# Fitting a nanobody to a helical face of 4-oxalocrotonate tautomerase

This site on 4-oxalocrotonate tautomerase posed a problem of mixed chemistry. Small alanines and a methionine lay on a mostly helical surface among glutamates and a lysine, so a binder had to cover nonpolar patches without stranding the charges beside them. All structures and binding outcomes here were predicted by computer, and none was measured.

Target sequence: MPHVIVKMIEGRSEEQKQALTAEVTKAVMTALGSAESSVSVAIQDFPRDAWTDKVYVPDIQGQPELVYKKPGYDPFK

Starting nanobody (VHH): QVQLQESGGGLVQAGGSLRLSCAASGSSISGAIVGWYRQAPGKQREFVAISLESMIAYAGSVKGRFTISRDNAKNTVYLQMNSLEPEDTAVYYCNVLIDGRDYWGQGTQVTVSA

Backbone model:
């Protein structure tokens, strides 16, 4: 049962979040063959000034073996 | 073999309406994800509308003006387009996800004149 968590910097509209949710659900069903009912999507907003400490460090830098596509940015450079 | 045939495109004046149809054959669309995408010249294909069993979503630029629907008995997907604007000019593509596979129509041209 895939559960997708999208962490992003705040400022996106509800329309954008609904569109993102629908497209992510479809992508999971296509790639994994999952039933729609088995897919859940959560969206979590962060203030821009919290991004490095709350997301980049713990999730991206701190868990490199889980990162299947790396960001093209580095907040410490 | 799943085939999608789009119809209902054409030339319309700004403020007008069109209804696009996408008739599916070779498999039922019951329980399928259905959607519409569009591509204007020189631009990337963009999301317009999608219908899952649990939700329907629209691009912000068409919300309140466009409505996706389906008739499972006719195996057909629709896009009702109201209050059309010149910026809606594009080739519109029907998309259906059945049994983990995407199927796409050939596209139908919509042209909105000022």
């Amino acid at each position: 049962m895939p559960h997708v968590i999208v962490k992003m910097i705040e400022g996106r509209s509800e329309e954008q979040k609904q569109a993102l949710t629908a497209e992510v659900t479809k992508a999971v069903m296509t790639a994994l063959g999952s039933a729609e009912s088995s897919v859940s999507v959560a969206i979590q907003d962060f203030p821009r000034d919290a991004w490095t400490d709350k997301v980049y460090v713990p999730d991206i830098q701190g868990q490199p073996e889980l990162v299947y596509k790396k960001p093209g940015y580095d907040p410490f450079k | 073999q799943v085939q999608l045939q789009e119809s209902g495109g054409g030339l319309v004046q700004a403020g007008g309406s069109l209804r696009l149809s996408c008739a599916a054959s070779g498999s039922s669309i019951s329980g399928a994800i259905v959607g519409w995408y569009r591509q204007a010249p020189g631009k990337q294909r963009e999301f317009v509308a999608i219908s899952l069993e649990s939700m329907i979503a629209y691009a912000g630029s068409v919300k309140g003006r466009f409505t996706i629907s389906r008739d499972n008995a006719k195996n057909t997907v629709y896009l009702q387009m109201n209050s059309l604007e010149p910026e809606d000019t594009a080739v519109y593509y029907c998309n259906v996800l059945i049994d983990g596979r995407d199927y796409w129509g050939q596209g139908t041209q919509v042209t909105v004149s000022a």

Numbering is sequential along each chain and follows no antibody scheme. At the start, the nanobody's CDR2 ran from the target's Q18 past A22 to E36. Its CDR1 and CDR3 met the target's K26 and M29, while framework residues Y37, F47 and K63 reached the target's E23 and K26, A19, and E15, respectively. All mutations were in the nanobody, and each design was built on and compared with the current lead.

## Design 1: S54R, N95F, L97V

Combining S54R in CDR2 with N95F and L97V in CDR3 sharply decreased predicted affinity. No reliable pose emerged, so only the old contacts offered clues. S54 had hydrogen-bonded to the target's E36, N95 had done so to K26, and L97 had rested against K26 and M29. Phenylalanine cannot accept that hydrogen bond from lysine, and valine has less reach than leucine.

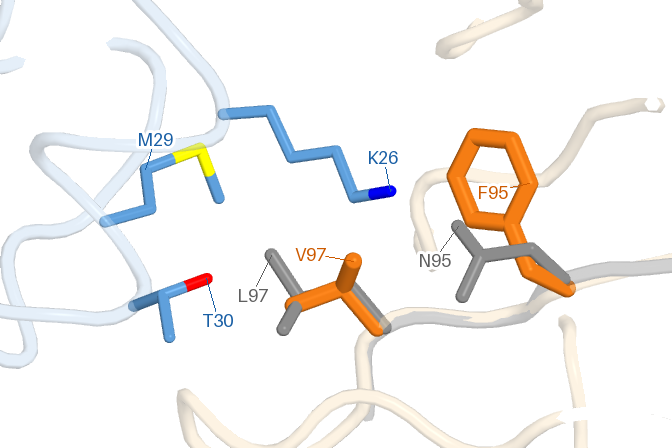
L97V and N95F overlaid on the earlier pose near target K26, M29 and T30, with old side chains gray, new ones orange and target residues blue. Each close-up shows one of several predicted models, with close polar atoms joined by dashes; the discussion ignores those that don't recur across predictions.

## Design 2: S54R, A57N

The CDR2 pair S54R and A57N was predicted to impair binding. Arginine might seem a natural partner for the target's E36, but its length may not have suited the spot where serine bonded. Asparagine put a polar group where A57 had packed on the target's Q18. The pose was too uncertain to check either idea.

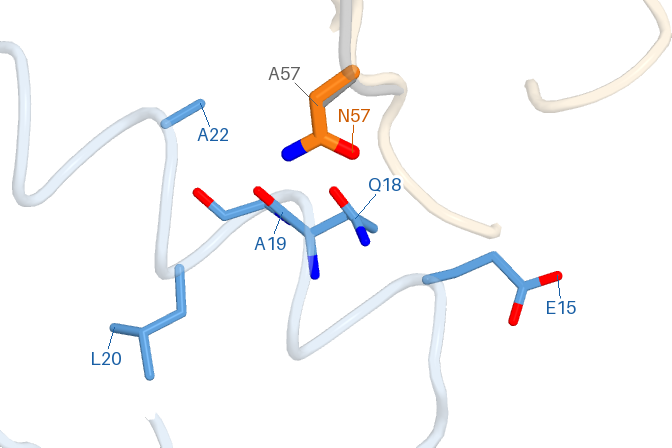
A57N on the earlier pose, with target E15, Q18, A19, L20 and A22.

## Design 3: I50F, Y58W

I50F and Y58W, both in CDR2, made a far poorer predicted binder. I50 had lain against the target's K26, whereas Y58 only grazed E15 and A19. The larger rings may have crowded the helix, though no dependable complex was available to show it.

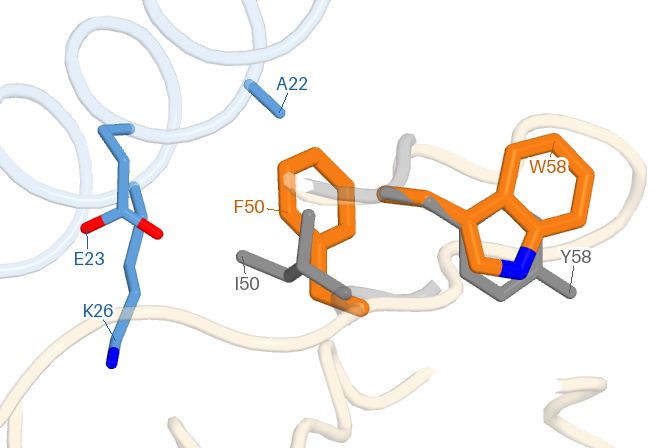
I50F and Y58W superimposed on the earlier pose beside target A22, E23 and K26.

## Design 4: A57N, N95Y, D102Y

Predicted affinity decreased with A57N in CDR2 plus N95Y and D102Y in CDR3, and the nanobody could not be placed confidently. The tyrosines replaced N95's hydrogen-bonding amide and D102's salt-bridging carboxylate, both partners of the target's K26. That may have left the lysine poorly satisfied, although the change beside Q18 could also have contributed.

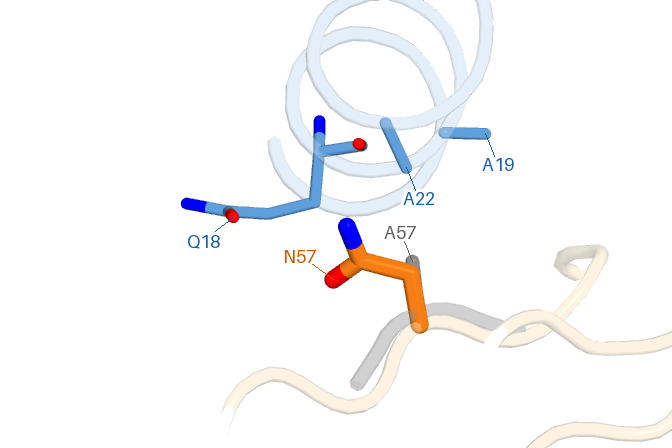
A57N placed on the earlier pose near target Q18, A19 and A22.

## Design 5: S54K, A57G

S54K with A57G was predicted to impair binding severely. Lysine removed the short hydroxyl that had bonded to the target's E36, while glycine removed the methyl against Q18 and probably loosened CDR2. With no trustworthy pose, their effects remained conjecture.

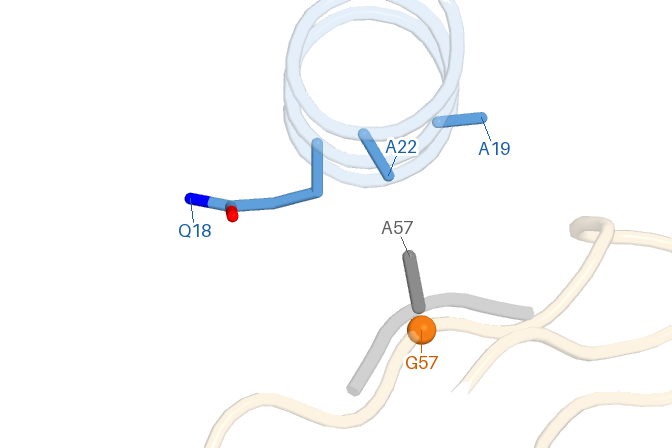
A57G mapped onto the earlier pose, with target Q18, A19 and A22.

## Design 6: I33L, L52T, Y58L

I33L in CDR1, together with L52T and Y58L in CDR2, gave a poorer predicted binder whose position was unresolved. I33 had covered the target's K26 and M29, and L52 had spanned A22, T25 and E36. Threonine was plausibly too short and polar for that span, and leucine would have reshaped the packing at 33. Y58 had little contact to lose.

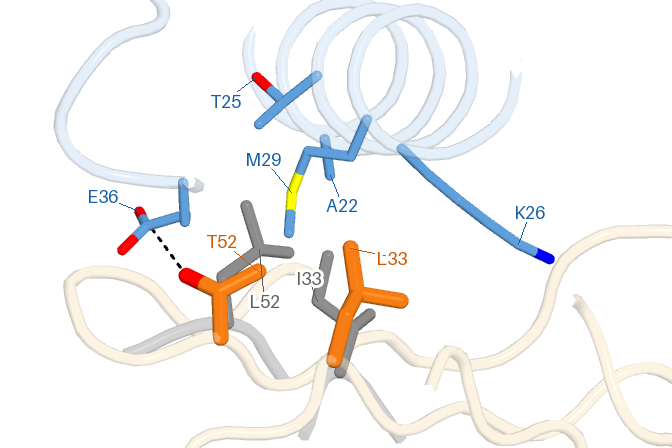
L52T and I33L with target A22, T25, K26, M29 and E36.

## Design 7: L52M, D99S, G100N

With L52M in CDR2 and D99S and G100N in CDR3, predicted affinity increased greatly. G100 had only brushed the target's M29 and T30, but N100 hydrogen-bonded to the backbone of M29 and S34 and packed on M29 and G33. An amide suits exposed backbone where a helix gives way to a loop, because it can both donate and accept hydrogen bonds.

M52 kept leucine's contacts with the target's A22, T25 and E36, and the nanobody's I50 gained packing on A22. Neither residue at 99 engaged the target steadily. N100 was the likeliest contributor, though it was not tested alone. All three mutations were carried into the new lead.

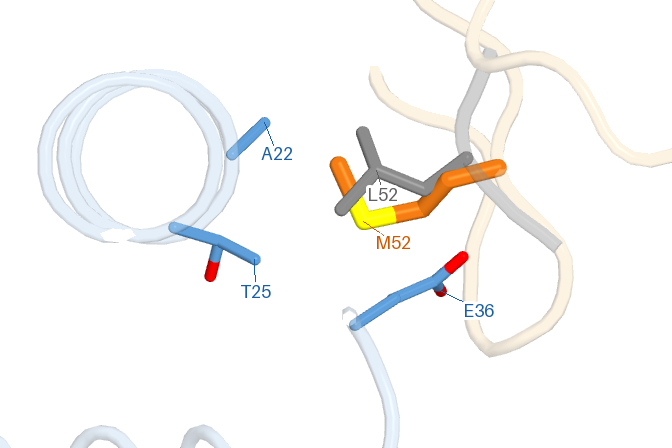
L52M beside target A22, T25 and E36.

## Design 8: I50V, A57P

The CDR2 mutations I50V and A57P were predicted to improve binding, and both were kept. P57 packed on the target's Q18 as alanine had, and its ring may have stiffened the loop. V50 only skimmed A22, E23 and K26, giving up isoleucine's firmer packing on A22 and K26.

Elsewhere, the nanobody's F47 gained packing on the target's E23 and L97 on K26, while D102 lost its salt bridge to K26. A smaller residue at 50 may have let its neighbors settle closer, but the contacts did not clearly explain the gain.

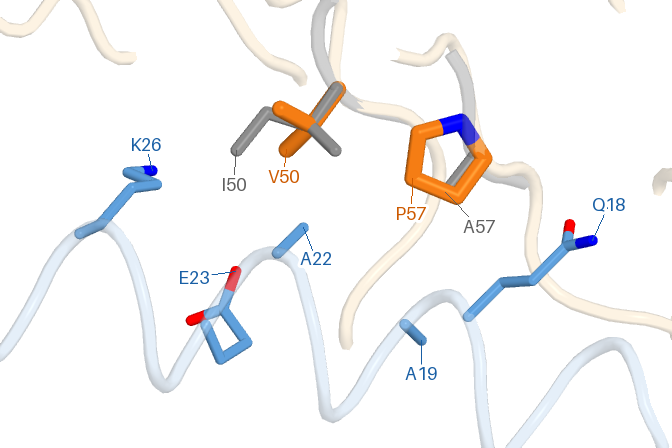
A57P and I50V with target Q18, A19, A22, E23 and K26.

## Design 9: M52L, S54K, N100A

M52L, S54K and N100A lowered predicted affinity relative to the current lead. L52 no longer reached the target's T25, K54 made no lasting contact despite being opposite in charge to E36, and A100 lost the hydrogen bonds to the target backbone. The nanobody's M55 also left T21. New packing by F47 and V50 on the target's A22 apparently did not compensate.

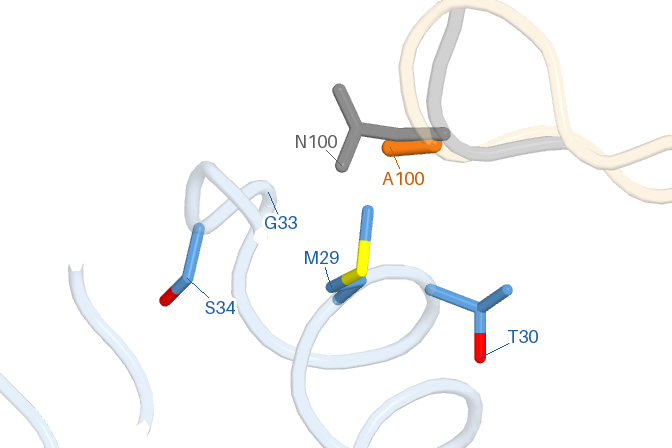
N100A near target M29, T30, G33 and S34.

## Design 10: P57V, N95G

A much poorer predicted binder resulted from P57V and N95G. V57 still packed on the target's Q18, but G95 had no side chain to preserve the hydrogen bond to K26, and the nanobody's M55 slipped off T21. Losing a lysine partner was the most visible cost, though losing proline's rigidity may also have mattered.

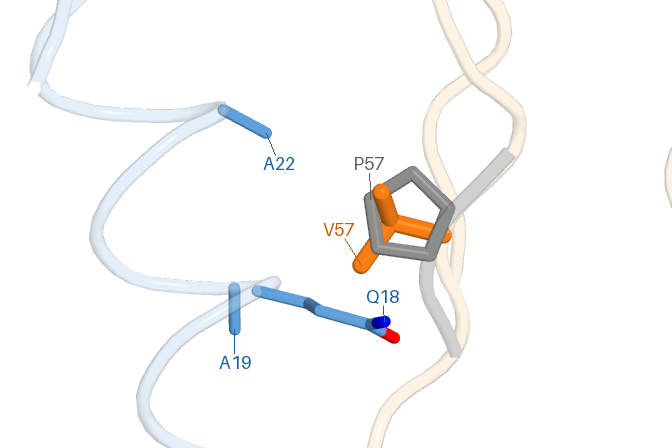
P57V beside target Q18, A19 and A22.

## Design 11: I33H, E53P

I33H in CDR1 and E53P in CDR2 caused a large decrease in predicted affinity. The more polar H33 kept isoleucine's contact with the target's K26 but lost M29. P53 packed on E36 and removed a like-charge pairing, yet the backbone hydrogen bond to E36 vanished, consistent with proline having no NH to donate. The nanobody's D102 regained its salt bridge to K26 without rescuing the design.

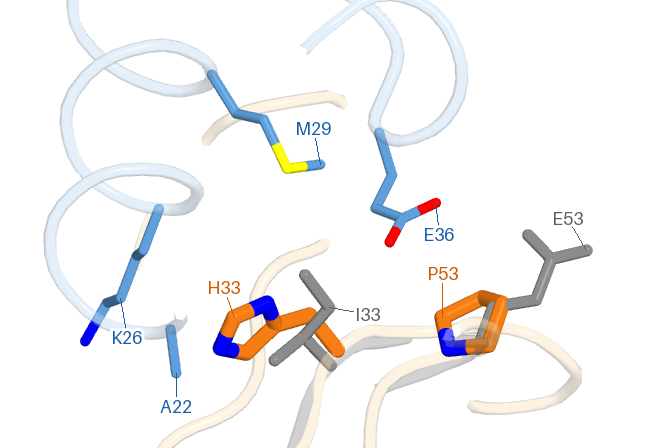
I33H and E53P with target A22, K26, M29 and E36.

## Design 12: S54T, D102S

Together, S54T and D102S were predicted to impair binding. Threonine retained a hydroxyl but hardly touched the target's E36, losing serine's side-chain and backbone hydrogen bonds. Its extra methyl may have disturbed a close fit. D102 had only grazed the target's K26 and T30, and S102 made no steady contact, although removing a negative charge near the lysine could have hurt too.

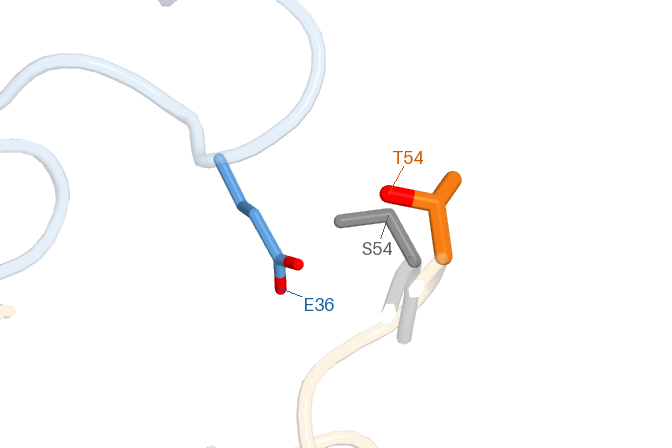
S54T next to target E36.

## Design 13: M52I, S54T, N95P

Predicted affinity fell steeply with M52I, S54T and N95P, and no credible pose was obtained. Branched side chains replaced the flexible M52 over the target's A22, T25 and E36 and the small S54 at E36. Proline removed the amide that had bonded to K26 and may have distorted the base of CDR3.

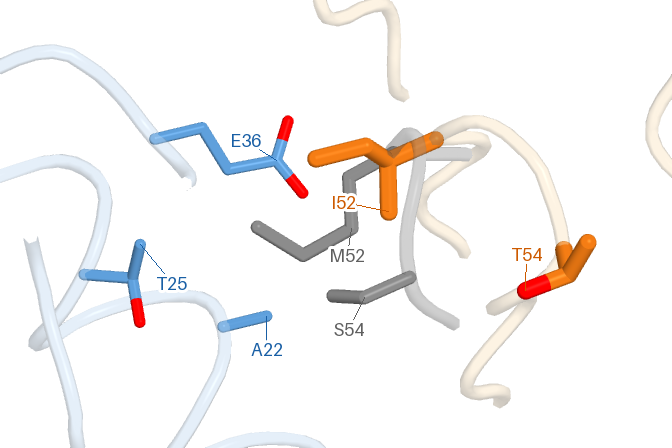
M52I and S54T overlaid on the earlier pose near target A22, T25 and E36.

## Design 14: S54N, N100I

S54N and N100I produced a far poorer predicted binder. N54, although polar, lost serine's hold on the target's E36. I100 packed only on G33, its hydrocarbon side chain unable to bond to the backbone of M29 and S34. The nanobody's M52 also left E36, while V50 gained packing on A22 and E53 on E36. That packing seemed a poor substitute for the hydrogen bonds.

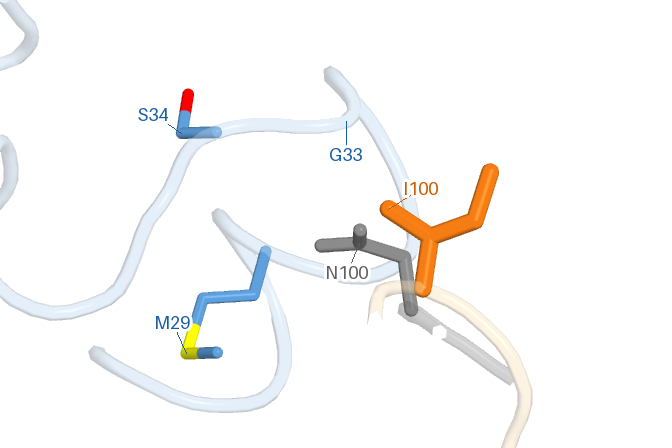
N100I with target M29, G33 and S34.

## Design 15: V50W, M52N, N100S

The combination of V50W, M52N and N100S was predicted to impair binding greatly. In the absence of a reliable pose, any of them could have been responsible. Tryptophan added bulk near the target's A22, E23 and K26, asparagine replaced methionine's nonpolar packing, and serine was perhaps too short to reach the backbone of M29 and S34.

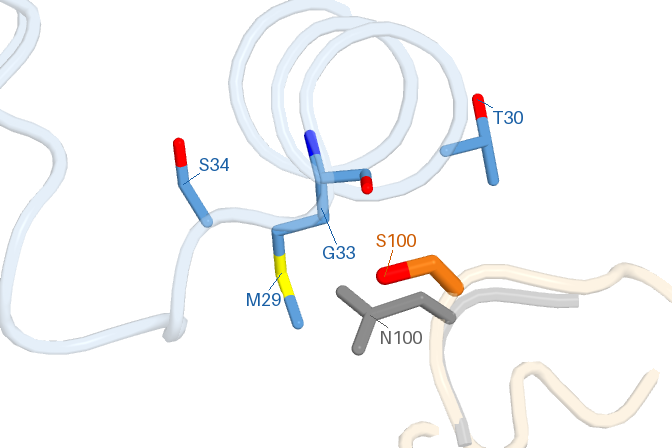
N100S set on the earlier pose beside target M29, T30, G33 and S34.

## Design 16: E53N, N95D

E53N and N95D increased predicted affinity, and this design became the current lead. E53 had held a negative charge close to the target's E36. Neutral N53 removed it, kept the backbone hydrogen bond and added packing on E36. D95, nearly the same shape as asparagine, turned the hydrogen bond with the target's K26 into a salt bridge. Both mutations improved the charge match, so neither could take sole credit.

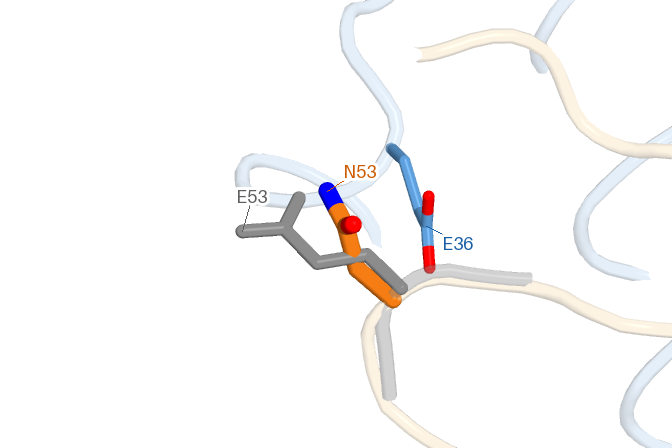
E53N next to target E36.

## Design 17: S54H, L97F

S54H with L97F sharply decreased predicted affinity and left the binding mode uncertain. Rings replaced the serine bonded to the target's E36 and the leucine lying on K26 and M29. Crowding at either spot was a plausible cause.

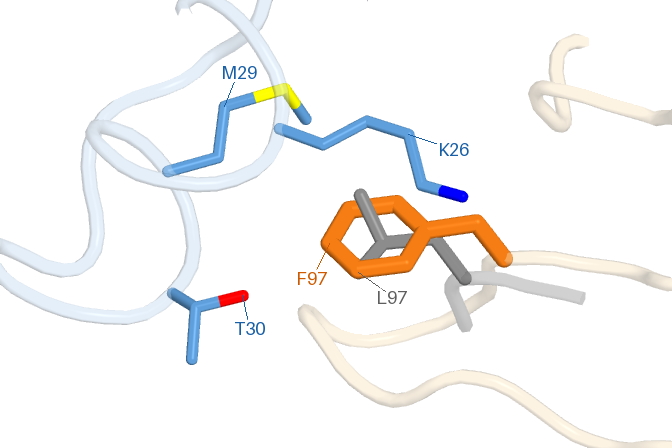
L97F on the earlier pose, with target K26, M29 and T30.

## What this target wants from a binder

Design 16 was the best overall, carrying I50V, L52M, E53N, A57P, N95D, D99S and G100N. It was a far better predicted binder than the start, with a moderately confident modelled interface.

Final sequence: QVQLQESGGGLVQAGGSLRLSCAASGSSISGAIVGWYRQAPGKQREFVAVSMNSMIPYAGSVKGRFTISRDNAKNTVYLQMNSLEPEDTAVYYCDVLISNRDYWGQGTQVTVSA

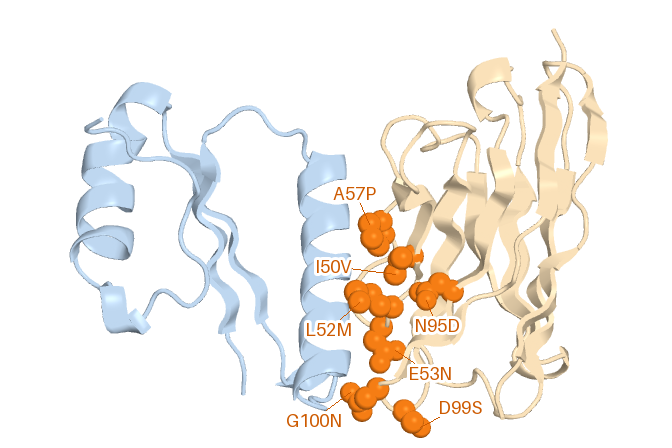
The final complex, with the target pale blue, the nanobody pale orange and side chains that differ from the start as orange spheres.

Mutations always came in groups, so the preferences at single positions are inferences. The predictions favored short, well-placed polar side chains: D95 against the target's K26, N100 against the backbone of M29 and S34, and S54 against E36, beside a neutral residue at 53 that kept its backbone NH.

They also favored aliphatic packing, with I33 and L97 over the target's K26 and M29, flexible M52 across A22, T25 and E36, compact V50 at A22, and P57 at Q18. The unmutated M55 covered the target's Q18 and T21. In the framework, Y37 hydrogen-bonded to E23 and K26, F47 packed on A19 and E23, and K63 formed a salt bridge with E15.

The predictions argued against aromatic bulk at nanobody positions 50, 95 and 97, proline or a negative charge at 53, and removing the amide at 100. Above all, they favored leaving S54 alone: every design that replaced it was a poorer predicted binder, even those offering the target's E36 a positive charge.